Student: The target is the osmolarity response regulator from Faecalicoccus.

Target sequence: MGKYMDKAKEEKIVELGKYCLEHGIGLEDLKKIFSKKETTDNIHYQRFHNLAHKKVSSGEIRIDFEEQVMHKGKQILVMHEHELLILQLLMSNARETIKDEEILDLLEAHDHKITKESMVVYMSRLSHRIGKTMQEEEYIKRHWKKGYYWNQKINIRK

Starting binder: MFPLLDLNGPRRLEFETGGFSFKQFVFPDLKGRPKVKLTIRPIDPNSEKKKAIALKLGELILDVFEALFPEVISTSVDAKNLIFRVHFKN

Predicted structure:
Amino acid sequence: MGKYMDKAKEEKIVELGKYCLEHGIGLEDLKKIFSKKETTDNIHYQRFHNLAHKKVSSGEIRIDFEEQVMHKGKQILVMHEHELLILQLLMSNARETIKDEEILDLLEAHDHKITKESMVVYMSRLSHRIGKTMQEEEYIKRHWKKGYYWNQKINIRK
Amino acid sequence: MFPLLDLNGPRRLEFETGGFSFKQFVFPDLKGRPKVKLTIRPIDPNSEKKKAIALKLGELILDVFEALFPEVISTSVDAKNLIFRVHFKN
């Protein structure tokens, strides 16, 4: 934060504070919403960014995260947002296990809150839509009691 | 002044105060743009008075986000579900 702040902007902060006081809302607790909290960044979420807007290939498929489609040979499939979120998370961390809670938190953050039981169904349906490699291997594999991982090499394309 | 929220880091924050439950996510969207999602829920789910307070509170919070973060490009309010969103430029 710089040394100077617009008086009009300062008035917005004061207005919030007065409203909190009026309704017994803890201002110190509320400040957490705007403040940095020292945390170790989750590397899997940091890597999530790496595939934003990218065209990515893996095995027999290509995913265009910009246009939100998957190419399976000549087939073009329009992907649901929840599918793209999961794919981007898994593929950006290929061959590393993404924990169940990492998938669930990602989905909740993007308005797709689901139960763990529903996540299992979502992952199964997504795996079915993706299909298998020419070697009949699954792209998405379960790491029993831990999470899921992308089990193929990825290549970022131009 | 206090250190401002890191827009690039992922965040999950949950707390209660003043009879309300707050849940905040800071996550990039599919295009890598930072996004804040805040949900405010009255602890008493049947209190229409508390829902009205939460709605105004959320709106004031969004005004403060706009004041504190020049990267803000838009805000939105889902009044039915008491969800408040802030969208940022890259």

All structures and outcomes here are computed predictions, not laboratory measurements.

What does P3M/K56H do to the binder?

Tutor: Predicted binding is essentially unchanged, so the starting sequence remains the working design. In the opening loop, Met3 loses proline's backbone hydrogen bond to target Lys36. On the helix, His56 lies against target Tyr19 as lysine does, suggesting that either side chain can serve there.

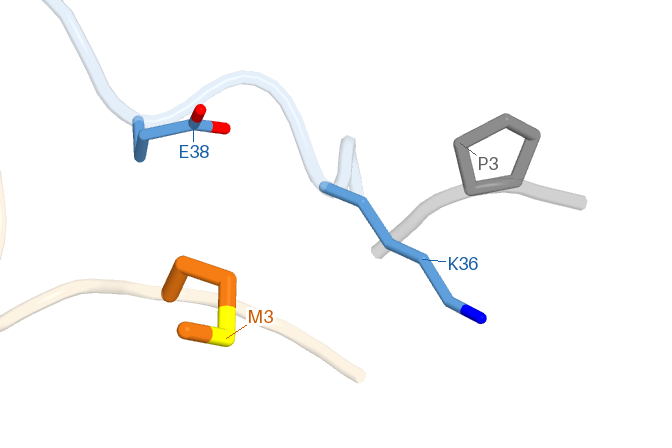
P3M near target Lys36 and Glu38, with the old binder overlaid on the new pose; in close-ups, old side chains are gray, new ones orange and target residues blue. Here and below, any dashes link polar atoms that lie close in one sampled model; the description keeps to bonds found in a majority of the models.

Student: And D63E/L68M, both on the helix?

Tutor: Computed binding holds level, and neither mutation is kept. Glu63 preserves the salt bridge to target Lys12 but comes near the like-charged Glu15. Met68 still covers target Phe34 and also reaches Lys9. Both retain the original chemistry, which may explain the tolerance.

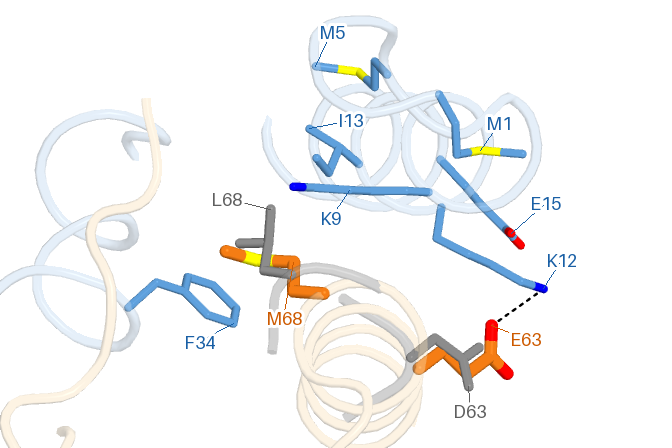
D63E/L68M with target Lys9, Lys12, Glu15 and Phe34.

Student: How does R11Y/I73E fare?

Tutor: Predicted affinity stays about the same, so the working design stands. On the first strand, Tyr11 gives up arginine's hydrogen bonds to the backbone of target Lys32 and Ser35, which therefore look dispensable. Position 73, on the fourth strand, has no lasting target contact either way.

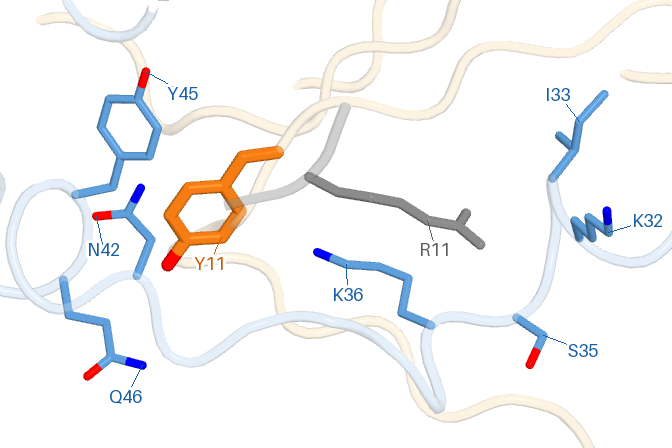
R11Y with target Lys32, Ile33, Ser35 and Lys36.

Student: What about G9K/A52E?

Tutor: Predicted binding is improved, and this variant becomes the working design. Loop position 9 has no stable target contact before or after, and helix position 52 only grazes target Tyr19 in both. Binder Pro3 gains contact with target Lys36, but the contacts don't really explain the improvement.

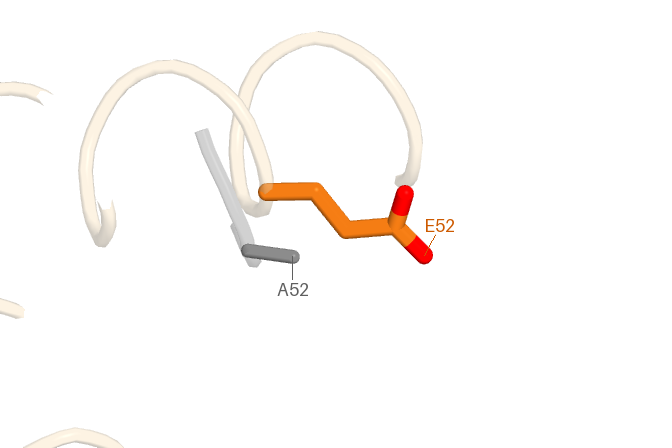
A52E, with no target residue close enough to be drawn.

Student: What happens with P10S/A67E?

Tutor: The calculation shows no clear preference, so we keep neither. In the loop, Ser10 touches target Tyr45 as proline does. On the helix, Glu67 retains alanine's contacts with target Lys9 and Lys12 and adds hydrogen bonds to the backbone of Glu11, Lys12 and Ile13. Such bonds may merely replace bonds to water.

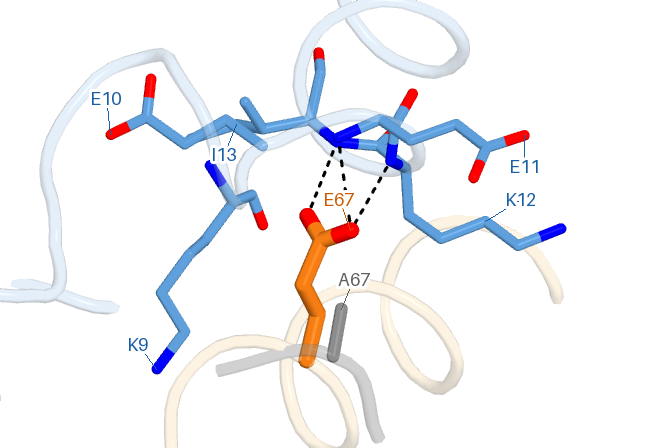
A67E with target Lys9 through Ile13.

Student: And P10F/R11Q?

Tutor: Predicted affinity rises, and both mutations enter the working design. Where proline meets only target Tyr45, Phe10 also reaches Asp105, Leu106 and Ala109, while binder Phe27 loses Tyr45 and Leu106. Gln11 trades arginine's hydrogen bonds for contact with target Lys37. Covering more nonpolar surface could help, as could removing a positive charge beside lysines, but the effects aren't separated.

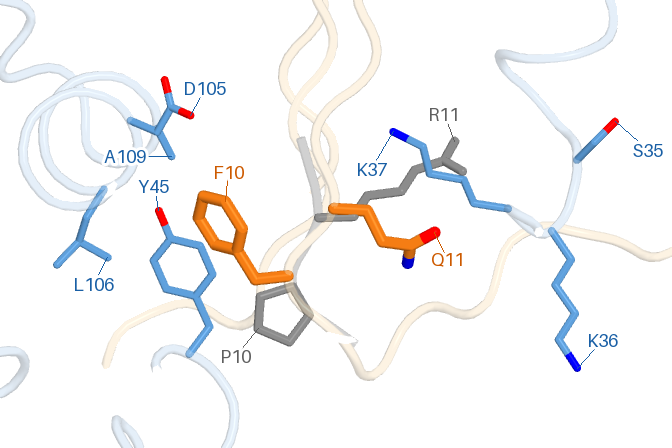
P10F/R11Q with target Lys37, Tyr45, Asp105, Leu106 and Ala109.

Student: What comes of R12Y/I53Q?

Tutor: Computed binding goes down sharply, and the variant is dropped. On the first strand, Tyr12 cannot form arginine's salt bridge to target Asp105. On the helix, isoleucine rests against target Tyr19 and His23; Gln53 keeps His23 but swaps the Tyr19 packing for a hydrogen bond involving backbone. Either the lost charge pair or the lost nonpolar cover could be costly.

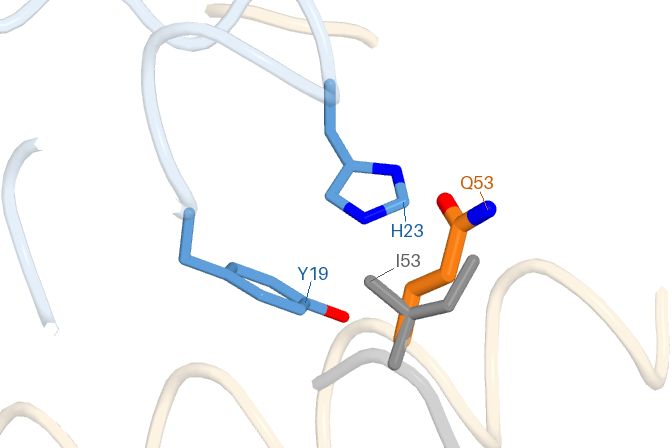
I53Q with target Tyr19 and His23.

Student: How about L30I/F65N?

Tutor: It is disfavored by the calculation and set aside. In the binder's loop after the second strand, Ile30 keeps leucine's contact with target Glu81 but loses Leu85. On the helix, Asn65 touches target Phe34 but, unlike phenylalanine, misses Ile33. A small polar amide is probably a poor partner for that greasy pair, though both mutations shed hydrophobic contact.

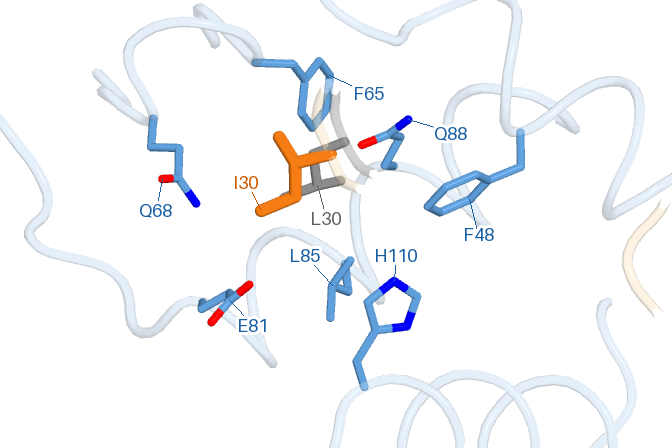
L30I with target Phe48, Glu81, Leu85 and Gln88.

Student: And R12E/I61M?

Tutor: Predicted binding is reduced, so the working design stays. Glu12 replaces the salt bridge to target Asp105 with a like-charge encounter. On the helix, Met61 meets the same target residues as isoleucine: Leu16, Leu30, Ile33 and Phe34. Charge reversal is the likelier cause, although methionine's different shape may contribute.

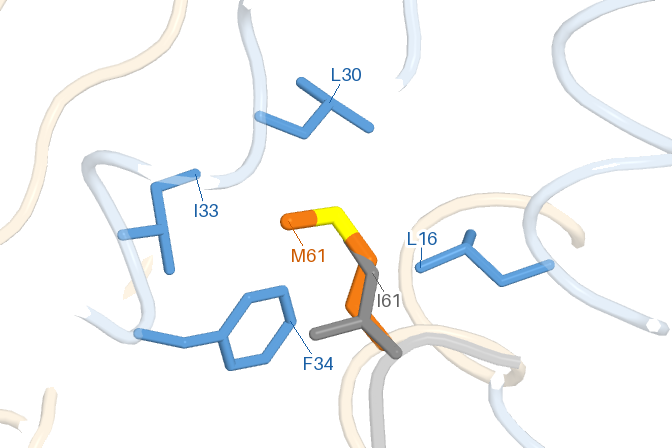
I61M with target Leu16, Leu30, Ile33 and Phe34.

Student: What does F25N/P28A do, on the second strand?

Tutor: Predicted affinity falls, and we discard it. Phe25 spreads over target Asp105, Glu108 and Ala109, whereas Asn25 touches Glu102 instead. Ala28 exchanges proline's contact with target His49 for a backbone hydrogen bond to Gln88. The pose shifts, and the opening loop loses its backbone bonds to target Phe34 and Lys36. These rings may help seat the binder.

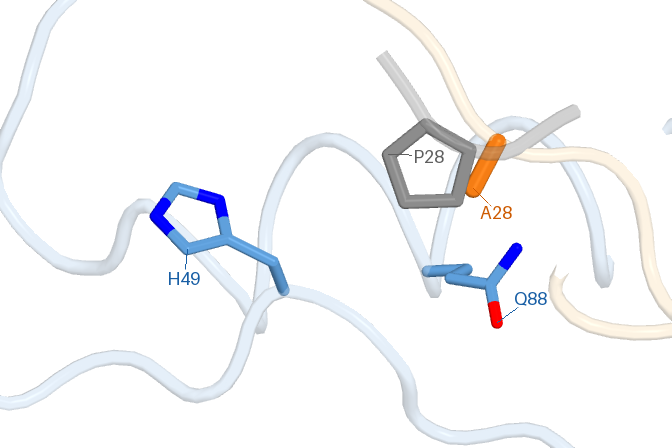
P28A with target His49 and Gln88, the old binder overlaid on the new pose.

Student: What about L4M/L57R?

Tutor: Computed binding goes down, so neither is retained. Loop position 4 only skims target Phe34 through Lys36 with either residue. On the helix, Leu57 touches target Tyr19 and Ile25, but Arg57 keeps only Ile25, and binder Phe20 loses its own contact with Ile25. A charged side chain plausibly disrupts this nonpolar cluster.

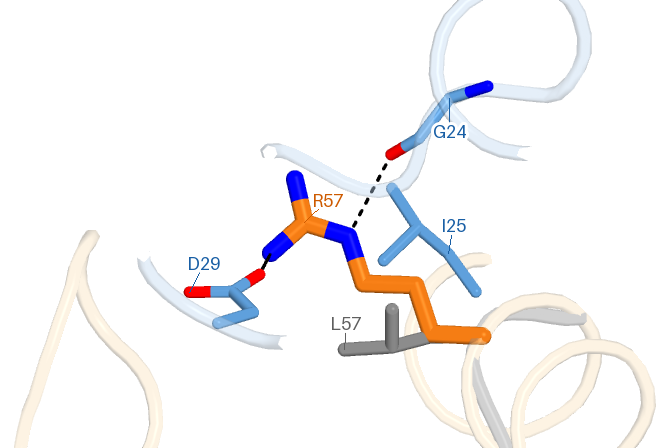
L57R with target Gly24, Ile25 and Asp29, the old binder overlaid on the new pose.

Student: And F10P/P28F?

Tutor: The calculation favors it, making this the working design. The restored Pro10 touches target Tyr45 and Gln46, giving up Asp105, Leu106 and Ala109. Phe28 keeps the contact with target His49, reaches Phe48 and forms a backbone hydrogen bond to His110. An aromatic ring should suit those aromatic neighbors, though it isn't tested alone. Phe10 is evidently not essential.

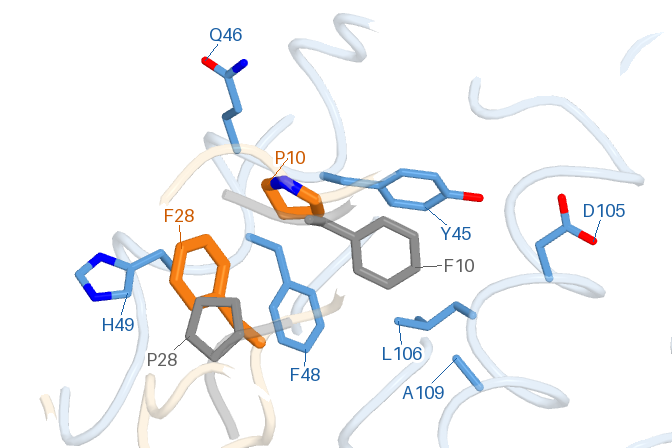
F10P/P28F with target Tyr45, Gln46, Phe48, His49 and Leu106.

Student: How does L5I/L68Y compare?

Tutor: Predicted binding is about the same, and the working design is unaltered. In the opening loop, Ile5 preserves the backbone hydrogen bond to target Phe34 and the contact with Ser35, and now nestles against Phe34 too. Tyr68 leaves Phe34 for target Lys9. Given the earlier methionine result, position 68 seems permissive.

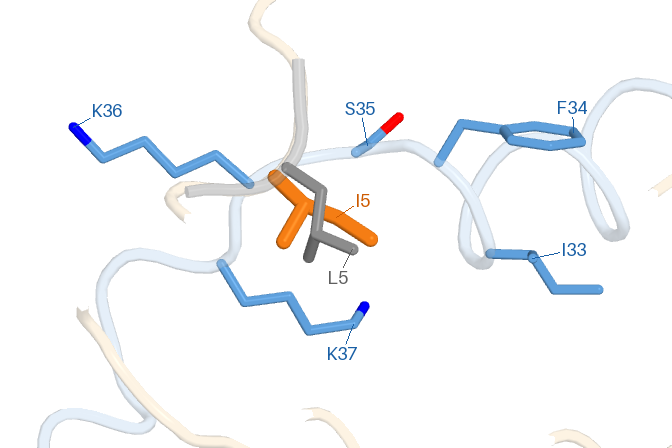
L5I with target Ile33 through Lys37.

Student: What is the effect of K9G/F28A?

Tutor: Predicted affinity drops, so binder Lys9 and Phe28 stay. Ala28 loses target Phe48 and the bond to His110, and hardly reaches His49. Position 9 makes only glancing contacts either way, but the opening loop loses its backbone bonds to target Phe34 and Lys36. The result fits a useful ring at 28, though glycine may also loosen the loop.

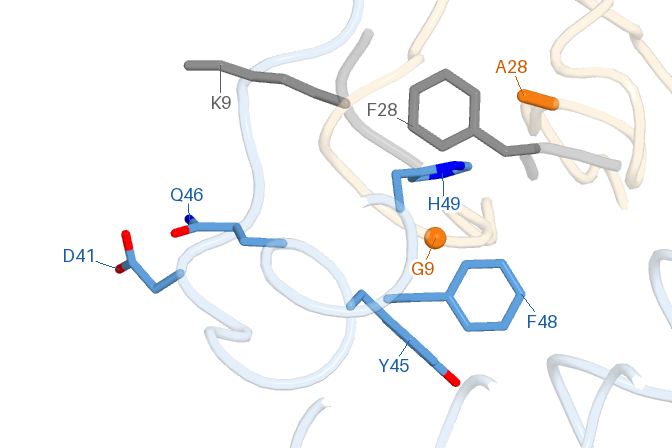
K9G/F28A with target Asp41, Tyr45, Gln46, Phe48 and His49.

Student: And L5A/L30K?

Tutor: Predicted binding is greatly reduced, and we leave it behind. Ala5 loses leucine's hold on target Phe34 and Ser35, and binder Pro3 loses its bond to target Lys36. Binder Lys30 keeps target Leu85 and gains a backbone hydrogen bond to His110, but loses Leu84. I infer that position 5 needs some bulk, that position 30 is better uncharged, or both.

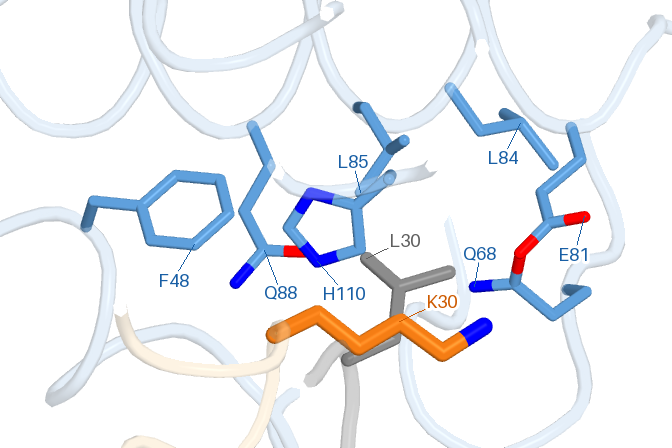
L30K with target Glu81, Leu84, Leu85 and His110.

Student: What about F2L/K35H?

Tutor: This variant is disfavored by the calculation and isn't adopted. In the opening loop, Phe2 touches target Phe34 and Ser35, while Leu2 keeps only Ser35. On the third strand, His35 loses lysine's faint contacts with target Ala109 and His110. The missing contact between aromatic residues is the more obvious suspect.

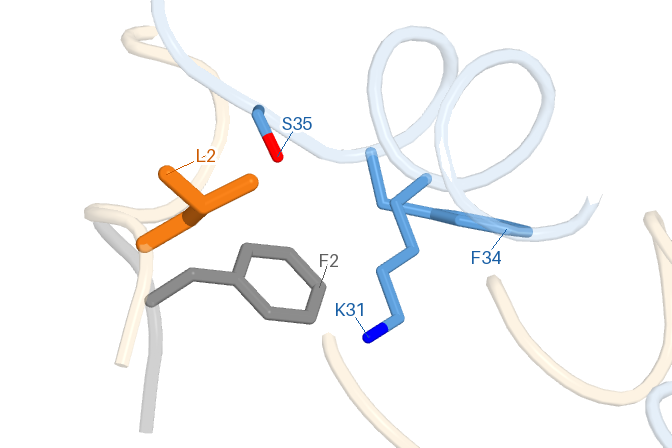
F2L with target Lys31, Phe34 and Ser35.

Student: And I53V/I61Y?

Tutor: Computed binding goes down, so the working design holds. Val53 still touches target Tyr19 and His23, with a smaller side chain. Tyr61 retains target Ile33 and Phe34 but loses Leu16, and binder Phe15 loses target Leu30. Since methionine at 61 also appears in a disfavored variant, isoleucine's compact, branched shape may fit best.

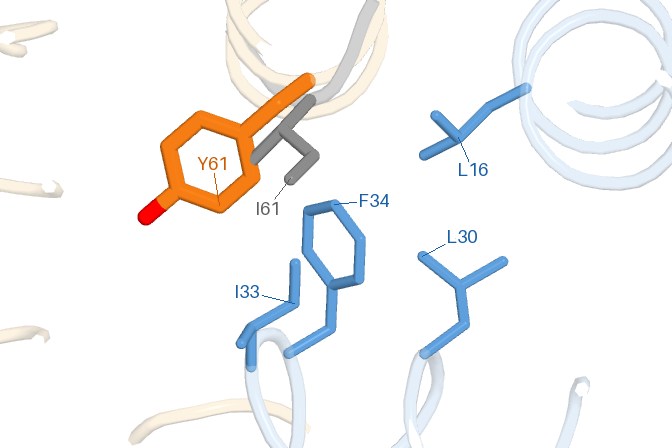
I61Y with target Leu16, Leu30, Ile33 and Phe34.

Student: Which design is best overall?

Tutor: The one carrying G9K/R11Q/P28F/A52E. Its predicted binding is far better than the starting binder's, and its interface is modelled with confidence.

Final sequence: MFPLLDLNKPQRLEFETGGFSFKQFVFFDLKGRPKVKLTIRPIDPNSEKKKEIALKLGELILDVFEALFPEVISTSVDAKNLIFRVHFKN

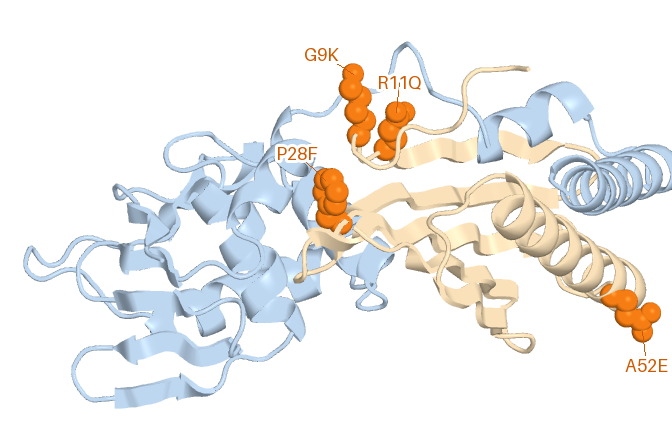
The whole final complex, with the target pale blue, the binder pale orange and side chains that differ from the start as orange spheres.

Student: So what does this target want from a binder?

Tutor: The predictions favor hydrophobic cover over two regions, with the caveat that every mutation comes paired with another.

In one, target Leu16, Tyr19, Ile25, Ile33 and Phe34 meet the binder's helix through Ile53, Leu57, Ile61 and Phe65. The opening loop adds an aromatic residue at 2, a leucine or isoleucine at 5, and backbone bonds to target Phe34 and Lys36.

In the other, binder Phe25, Phe27 and Phe28 cover the surface around target Tyr45, Phe48, His49 and Ala109, while binder Leu30 reaches target Leu84 and Leu85. A positive charge at binder position 12 complements target Asp105.

The calculations tolerate the substitutions tried at binder positions 56, 63, 67 and 68. They argue against shrinking the hydrophobic anchors, making them polar or charged, reshaping Ile61, or placing an acid opposite target Asp105. Extra hydrogen bonds alone do not reliably raise predicted affinity.